A minibinder against a bacterial ParE-like toxin domain

The surface covered by the binder was a face of β-strands, bordered by helices and short loops, on a bacterial ParE-like toxin domain-containing protein. It combined nonpolar and aromatic side chains with scattered polar and charged ones.

Target sequence: MICGQAGVAIYKASHTFWACYRKLPRNIQQLADKKFELLKQNPRHPSLRLKKTGSHWAARINRDYRALAIEDGDMLIWVWIGKHDEYTRRLG

Starting binder, 69 residues: QAYEPSIGFLRRPLRALEQRASPRVARRGRRLLRRVENRRLSRAERARAKNELMQVLIDQAIKEEARNQ

Co-folded model of the target and the binder:
């Protein structure tokens, strides 16, 4: 009956995540760091908007930036961070 | 500090992708996973396949996020 066990979710970041992270403006890097600390403390914190969508999870950094993760067992592996409407970069 | 996923890391995300992506994208993902798992390929080739598969998963996720605007 007890649902919603505080997850034993382990958060890791892949090489591809860090490659994206290094390209971010410094203020966004700092905000991402704060959001990942919040994630460790309370993954249900409303400002994170942590949500599973199809094949992945997404979290909100701010209005313009998102981070994306993929599950691996009990882990979330963060694989990308960037602007919410990144599709224009894909057309380049 | 970068995490290096195991060989099996990408199977589950790929299965989830196959339920939502076009058949063409799903076939590419499966092909890449087979290369990741192919021990006859060099370590460098398998690493490249793994990175490509990761990019396929990321591209699909970005498409899904763009549709949610």

The binder's N-terminal loop lay along the target's K12, A13, H15 and W18, and its first helix against I70 and D72. Its third helix crossed the target's H56, L68, V79 and W80. All structures, and the effect of every sequence change, were computed rather than measured. Each candidate carried one substitution and was compared with the parent, the best design up to that point.

Candidate 1. The substitution was I to L at position 62, in the binder's third helix, where isoleucine rested against the target's W80. When leucine was introduced, the complex was predicted to be about as tight as before. The new side chain kept W80 and reached the target's L68 and Y87, while binder K63 met target L91. The wider contact brought no evident gain, and the parent was retained.

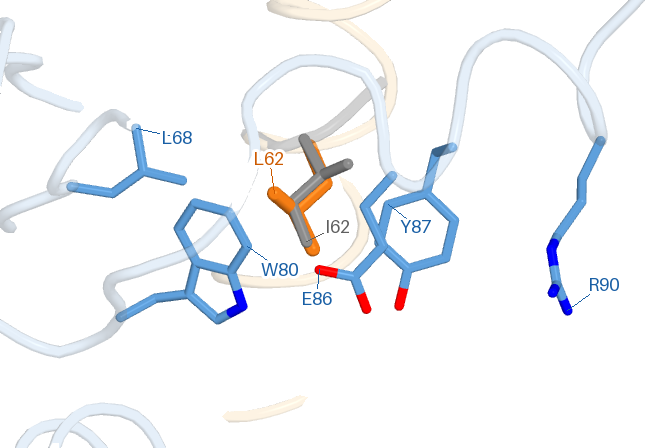
I to L at position 62 near the target's L68, W80 and Y87, with the old side chain in gray, the new one in orange and target residues in blue. The close-ups each come from a single predicted structure, whose polar contacts are dashed; the discussion ignores those that don't recur across predictions.

Candidate 2. A to V at position 26 altered a residue of the second helix that had no persistent contact with the target. Its computed effect on binding was essentially null. Valine also stayed clear of the target, which probably explained the indifference, although binder Q69 gained a hydrogen bond to target R66 elsewhere. The parent was unchanged.

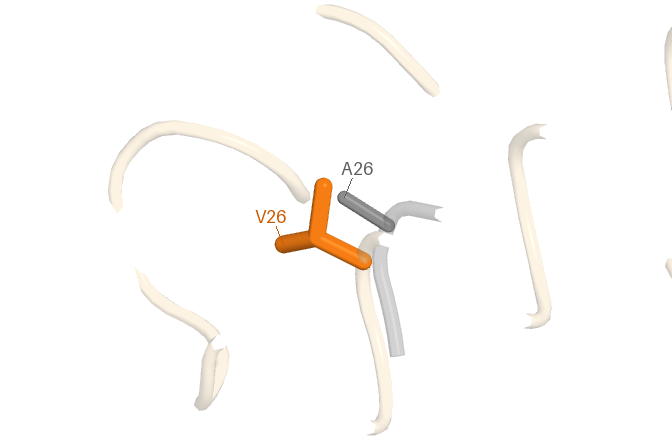
A to V at position 26, with no target residue close enough to be drawn.

Candidate 3. R to Y at position 12 replaced an arginine in the first helix that had no stable partner on the target. With tyrosine in the binder, binding was expected to weaken, and the candidate was set aside. No reliable bound arrangement emerged. The loss of a positive charge near the target's E71 may have mattered, but the parent's contacts did not establish this.

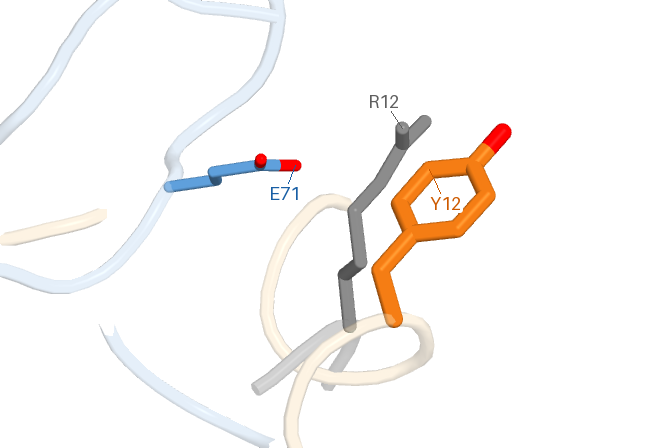
R to Y at position 12, beside the target's E71.

Candidate 4. M to A at position 54 shortened a side chain of the third helix that lay on the target's V79. In the prediction this seemed to hurt binding, so methionine stayed. The complex could no longer be modelled with confidence. Alanine was presumably too short to cover the valine, leaving a gap in the nonpolar packing.

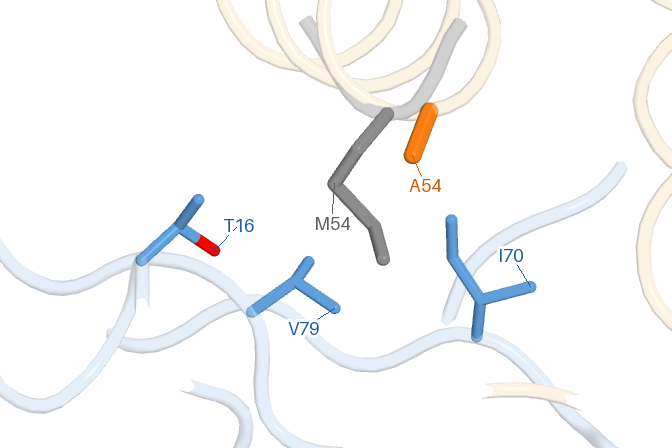
M to A at position 54, with the target's T16, I70 and V79.

Candidate 5. A to M at position 61 lengthened a residue of the third helix that touched the target's H56. Were this substitution made, the prediction ran, binding would probably be improved. Methionine kept H56 and extended to the target's I70, which binder L57 ceased to touch. A long, flexible, nonpolar side chain apparently filled space that alanine had left open. This candidate became the parent.

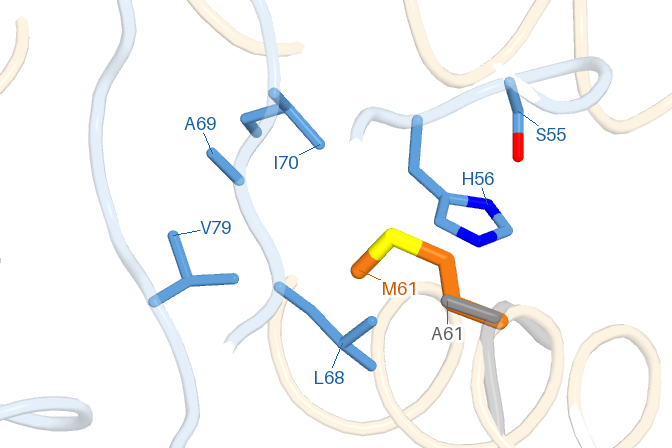
A to M at position 61, among target residues including H56, L68 and I70.

Candidate 6. I to L at position 62 was tried in the new parent, where isoleucine contacted the target's W80 and Y87. This time the modelled complex was tighter, and leucine was carried forward. It kept both aromatic partners and added the target's L68 and R90, while binder M54 gained target T16. Since the same substitution had been neutral beside A61, its value seemed to depend on the neighboring methionine, perhaps through a small shift in how the helix sat.

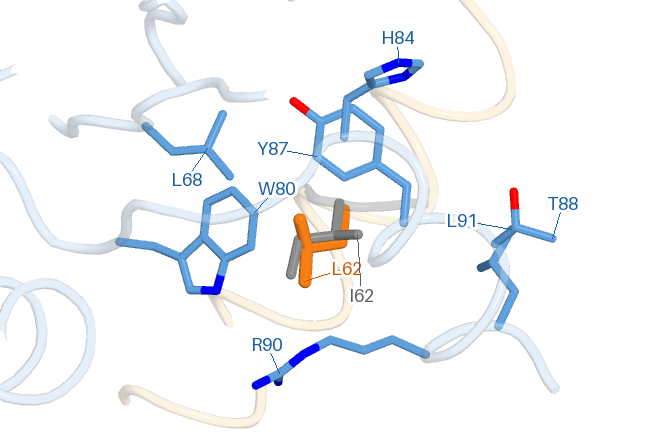
I to L at position 62, with target residues including L68, W80, Y87 and R90.

Candidate 7. R to G at position 20 removed a side chain of the first helix that only grazed the target's G54. The predicted effect on binding was unfavorable, and arginine was kept. Glycine made no lasting contact, although binder E64 gained a hydrogen bond to target H56. So marginal a contact hardly explained the result; glycine's flexibility may instead have destabilized the helix.

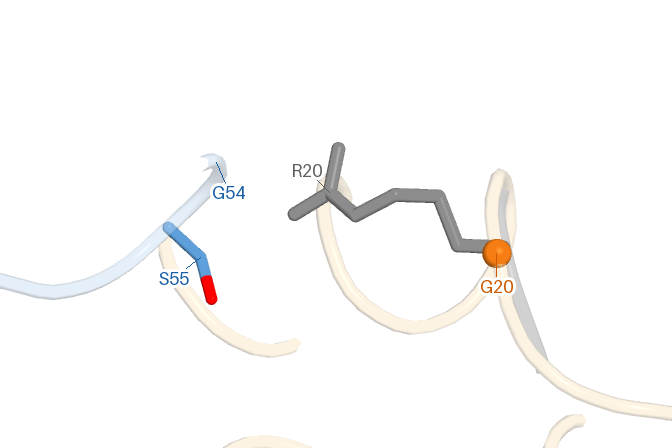
R to G at position 20, near the target's G54 and S55.

Candidate 8. M to N at position 61 exchanged the side chain that spanned the target's H56 and I70. With asparagine in place, binding was expected to weaken greatly, and the parent stood. The binder had no dependable placement on the target. A short polar amide was probably a poor match for I70, being costly to strip of water and unable to reproduce methionine's packing.

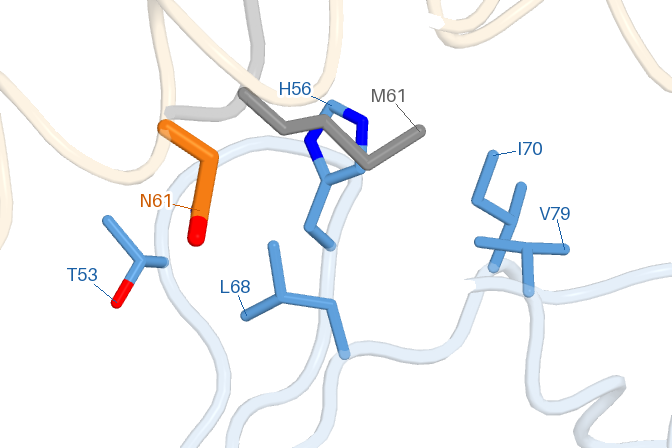
M to N at position 61, with target residues including H56 and I70.

Candidate 9. N to Y at position 51 put an aromatic ring on the third helix, where asparagine had made no regular contact with the target. The substitution appeared neutral for predicted binding and was not adopted. Tyrosine settled against the target's T16, while binder A16 lost target S55. Either the changes offset each other or these peripheral contacts were worth little.

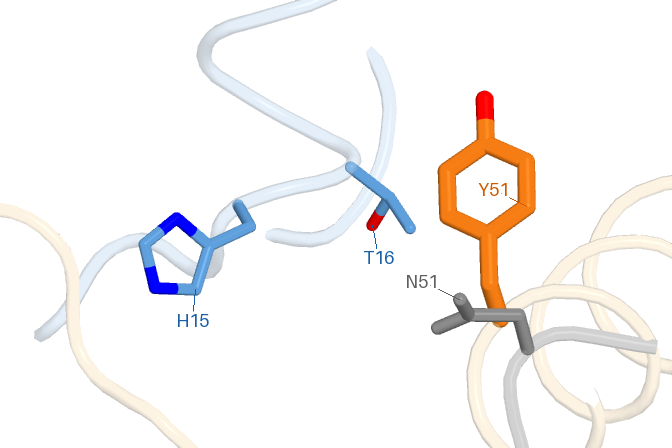
N to Y at position 51, beside the target's H15 and T16.

Candidate 10. E to A at position 65 truncated a glutamate of the third helix that hydrogen-bonded to the target's H56 and lay against L68 and Y87. By the prediction, binding would be severely compromised, so glutamate remained. Alanine held none of these contacts, and binder A16 and M54 lost target S55 and T16, respectively. Glutamate evidently supplied both a polar anchor and packing surface, and may have helped to seat the whole binder.

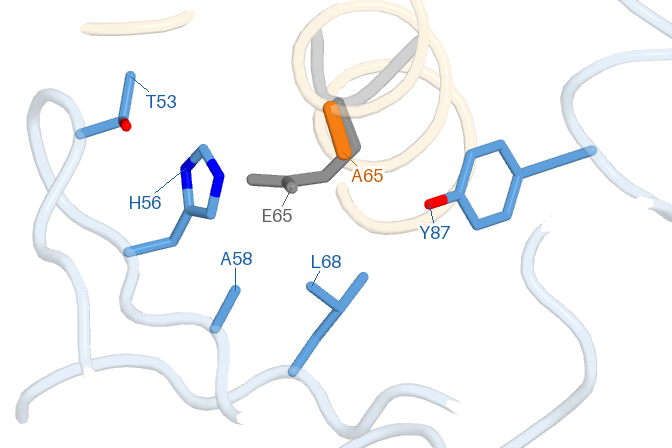
E to A at position 65, with target residues including H56, L68 and Y87.

Candidate 11. M to S at position 61 placed a small hydroxyl side chain where methionine touched the target's H56 and I70. When serine was introduced, the computed complex was much weaker, and the candidate was dropped. Serine hydrogen-bonded to H56 but did not reach I70; binder M54 lost target T16, and binder Q1 gained target W18. Together with alanine and asparagine, it suggested that nonpolar reach mattered more here than hydrogen bonding.

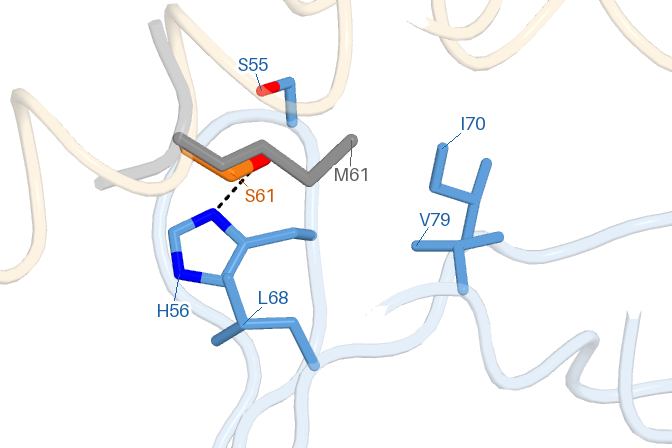
M to S at position 61, with target residues including H56 and I70.

Candidate 12. D to Y at position 59 replaced an aspartate of the third helix that formed a salt bridge with the target's R90. The modelled effect on binding was unfavorable, and aspartate was retained. Tyrosine merely brushed the target's R90 and L91. A salt bridge appeared between binder R12 and target E71, but apparently did not make up for the lost charge pair.

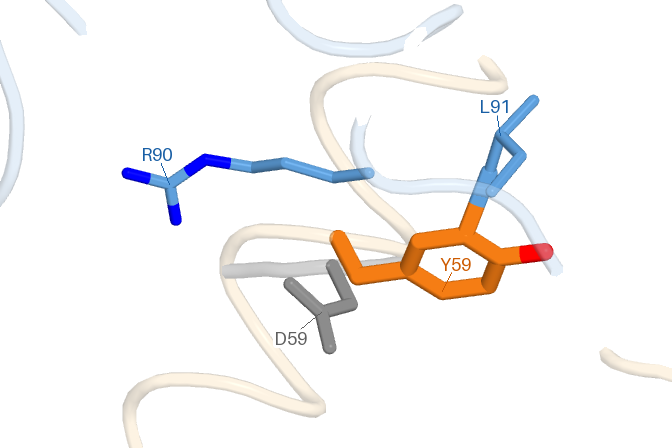
D to Y at position 59, next to the target's R90 and L91.

Candidate 13. A to P at position 16 changed a residue of the first helix that sat against the target's S55. With proline in the binder, binding was predicted to weaken, so the parent was kept. The contact with S55 survived, which pointed to the backbone as the likely cause. Proline lacks the amide hydrogen needed for helical hydrogen bonding and may have distorted the helix.

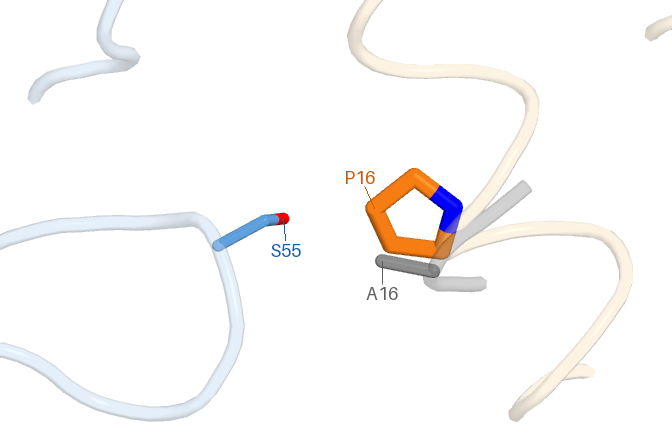
A to P at position 16, beside the target's S55.

Candidate 14. M to F at position 54 substituted a ring for the chain that touched the target's T16 and V79. This seemed to hurt predicted binding and was not carried forward. Phenylalanine kept both partners, so the contacts alone gave no explanation. As alanine had also fared worse, the site probably required both the length and the pliability of methionine.

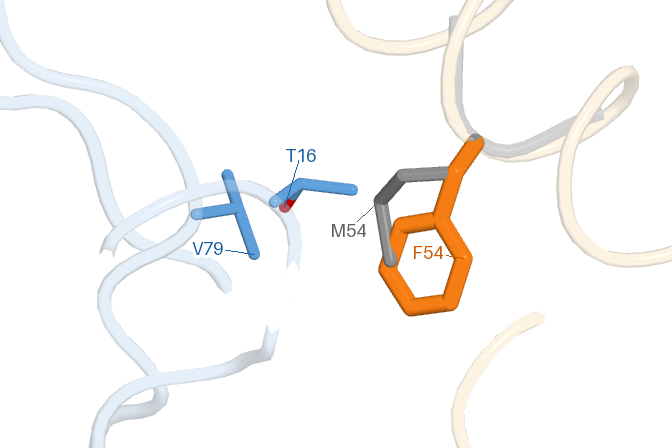
M to F at position 54, with the target's T16 and V79.

Candidate 15. F to V at position 9 reduced a side chain of the first helix that lay on the target's I70 and D72. The prediction was that binding would be improved, and the candidate became the parent. Valine retained both partners. Binder P5 now met target I70, and binder E4 lay against target H15 and hydrogen-bonded to its backbone, while binder A16 lost target S55. The smaller side chain may have let the N-terminal loop settle closer.

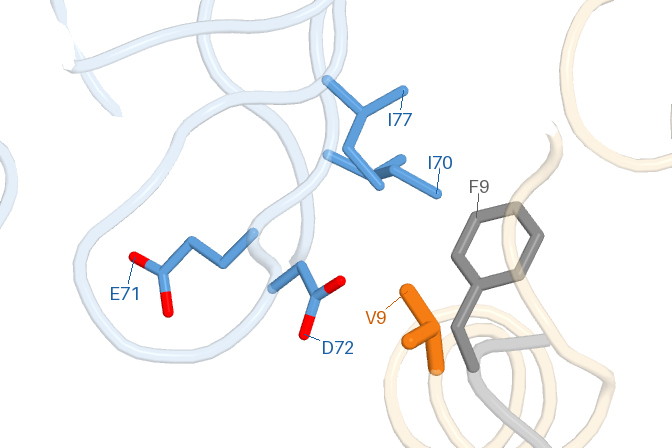
F to V at position 9, with the target's I70, E71, D72 and I77.

Candidate 16. E to A at position 65 was repeated in this parent, where glutamate hydrogen-bonded to the target's T53 and H56 and packed against H56, L68 and Y87. When alanine was introduced, the predicted complex was weaker, though less drastically than before, and the parent stood. Alanine again had no enduring contact, suggesting that the gains elsewhere had not made this anchor dispensable.

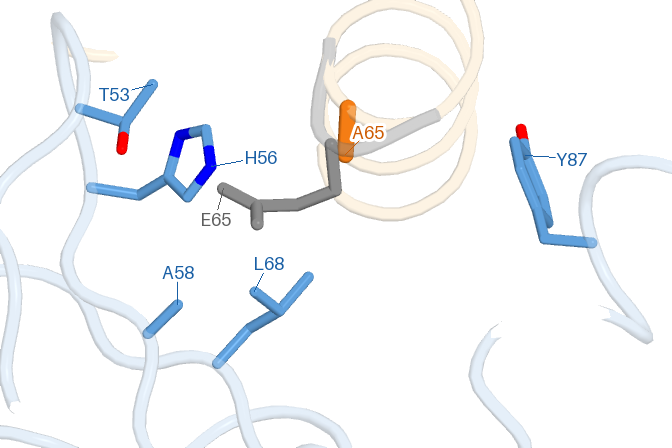
E to A at position 65, with target residues including T53, H56 and Y87.

Candidate 17. E to P at position 65 replaced the same glutamate, with its hydrogen bonds to the target's T53 and H56. The computed effect on binding was unfavorable, and glutamate was again kept. Proline only skimmed T53, and binder A66 lost target Y87. Like alanine, proline offered neither reach nor a carboxylate, and it may also have disturbed the end of the helix.

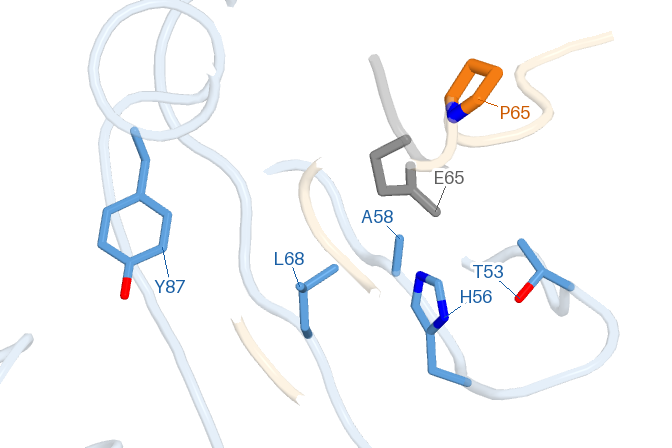
E to P at position 65, with target residues including T53, H56 and Y87.

Candidate 18. P to V at position 5 altered the N-terminal loop, where proline rested on the target's I70 and I77. With valine in the binder, binding was expected to improve, and the substitution was adopted. Yet valine touched the target's S14, I70 and I77 only lightly, and binder E4 lost its contacts with target H15. The contacts did not account for the gain, although release from proline's backbone constraint was a possible cause.

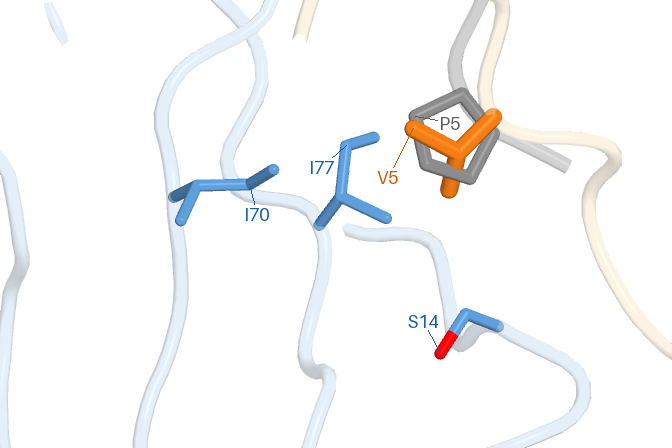
P to V at position 5, with the target's S14, I70 and I77.

The best design was candidate 18, which combined V5, V9, M61 and L62. Its interface was modelled with confidence, and its predicted binding was far better than that of the starting design.

Final binder: QAYEVSIGVLRRPLRALEQRASPRVARRGRRLLRRVENRRLSRAERARAKNELMQVLIDQMLKEEARNQ

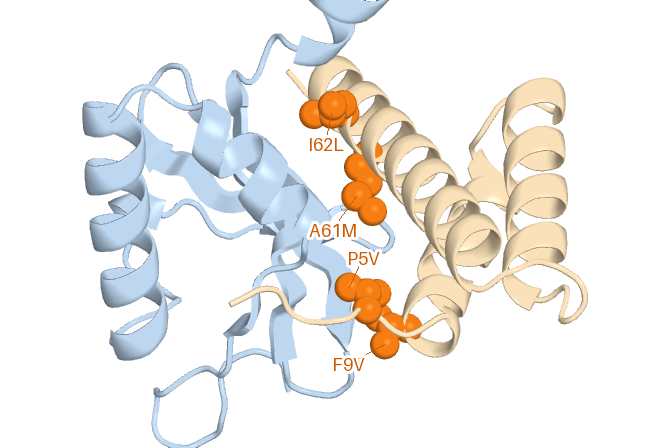
The whole final complex, with the target in pale blue, the binder in pale orange and the side chains that differ from the start as orange spheres.

The predictions favored a nonpolar core on the target's strands, held by polar anchors. That core called for methionine at binder position 54 over target V79, a long nonpolar side chain at 61 spanning target H56 and I70, and, alongside it, leucine at 62 against target L68 and W80. The favored anchors were binder E65, hydrogen-bonded to target T53 and H56, and binder D59, paired with target R90. Arginine was preferred to tyrosine at binder position 12, where it finally paired with target E71, and valine was preferred at 5 and 9. Binder Y3, P13 and I58 also lay in the interface but were never varied.

The predictions disfavored short or polar residues at binder position 61, alanine or phenylalanine at 54, and removal of the carboxylate at 59 or 65. They also weighed against proline or glycine at the helical positions where these were tried, and gave no reward for added bulk at 26 or 51.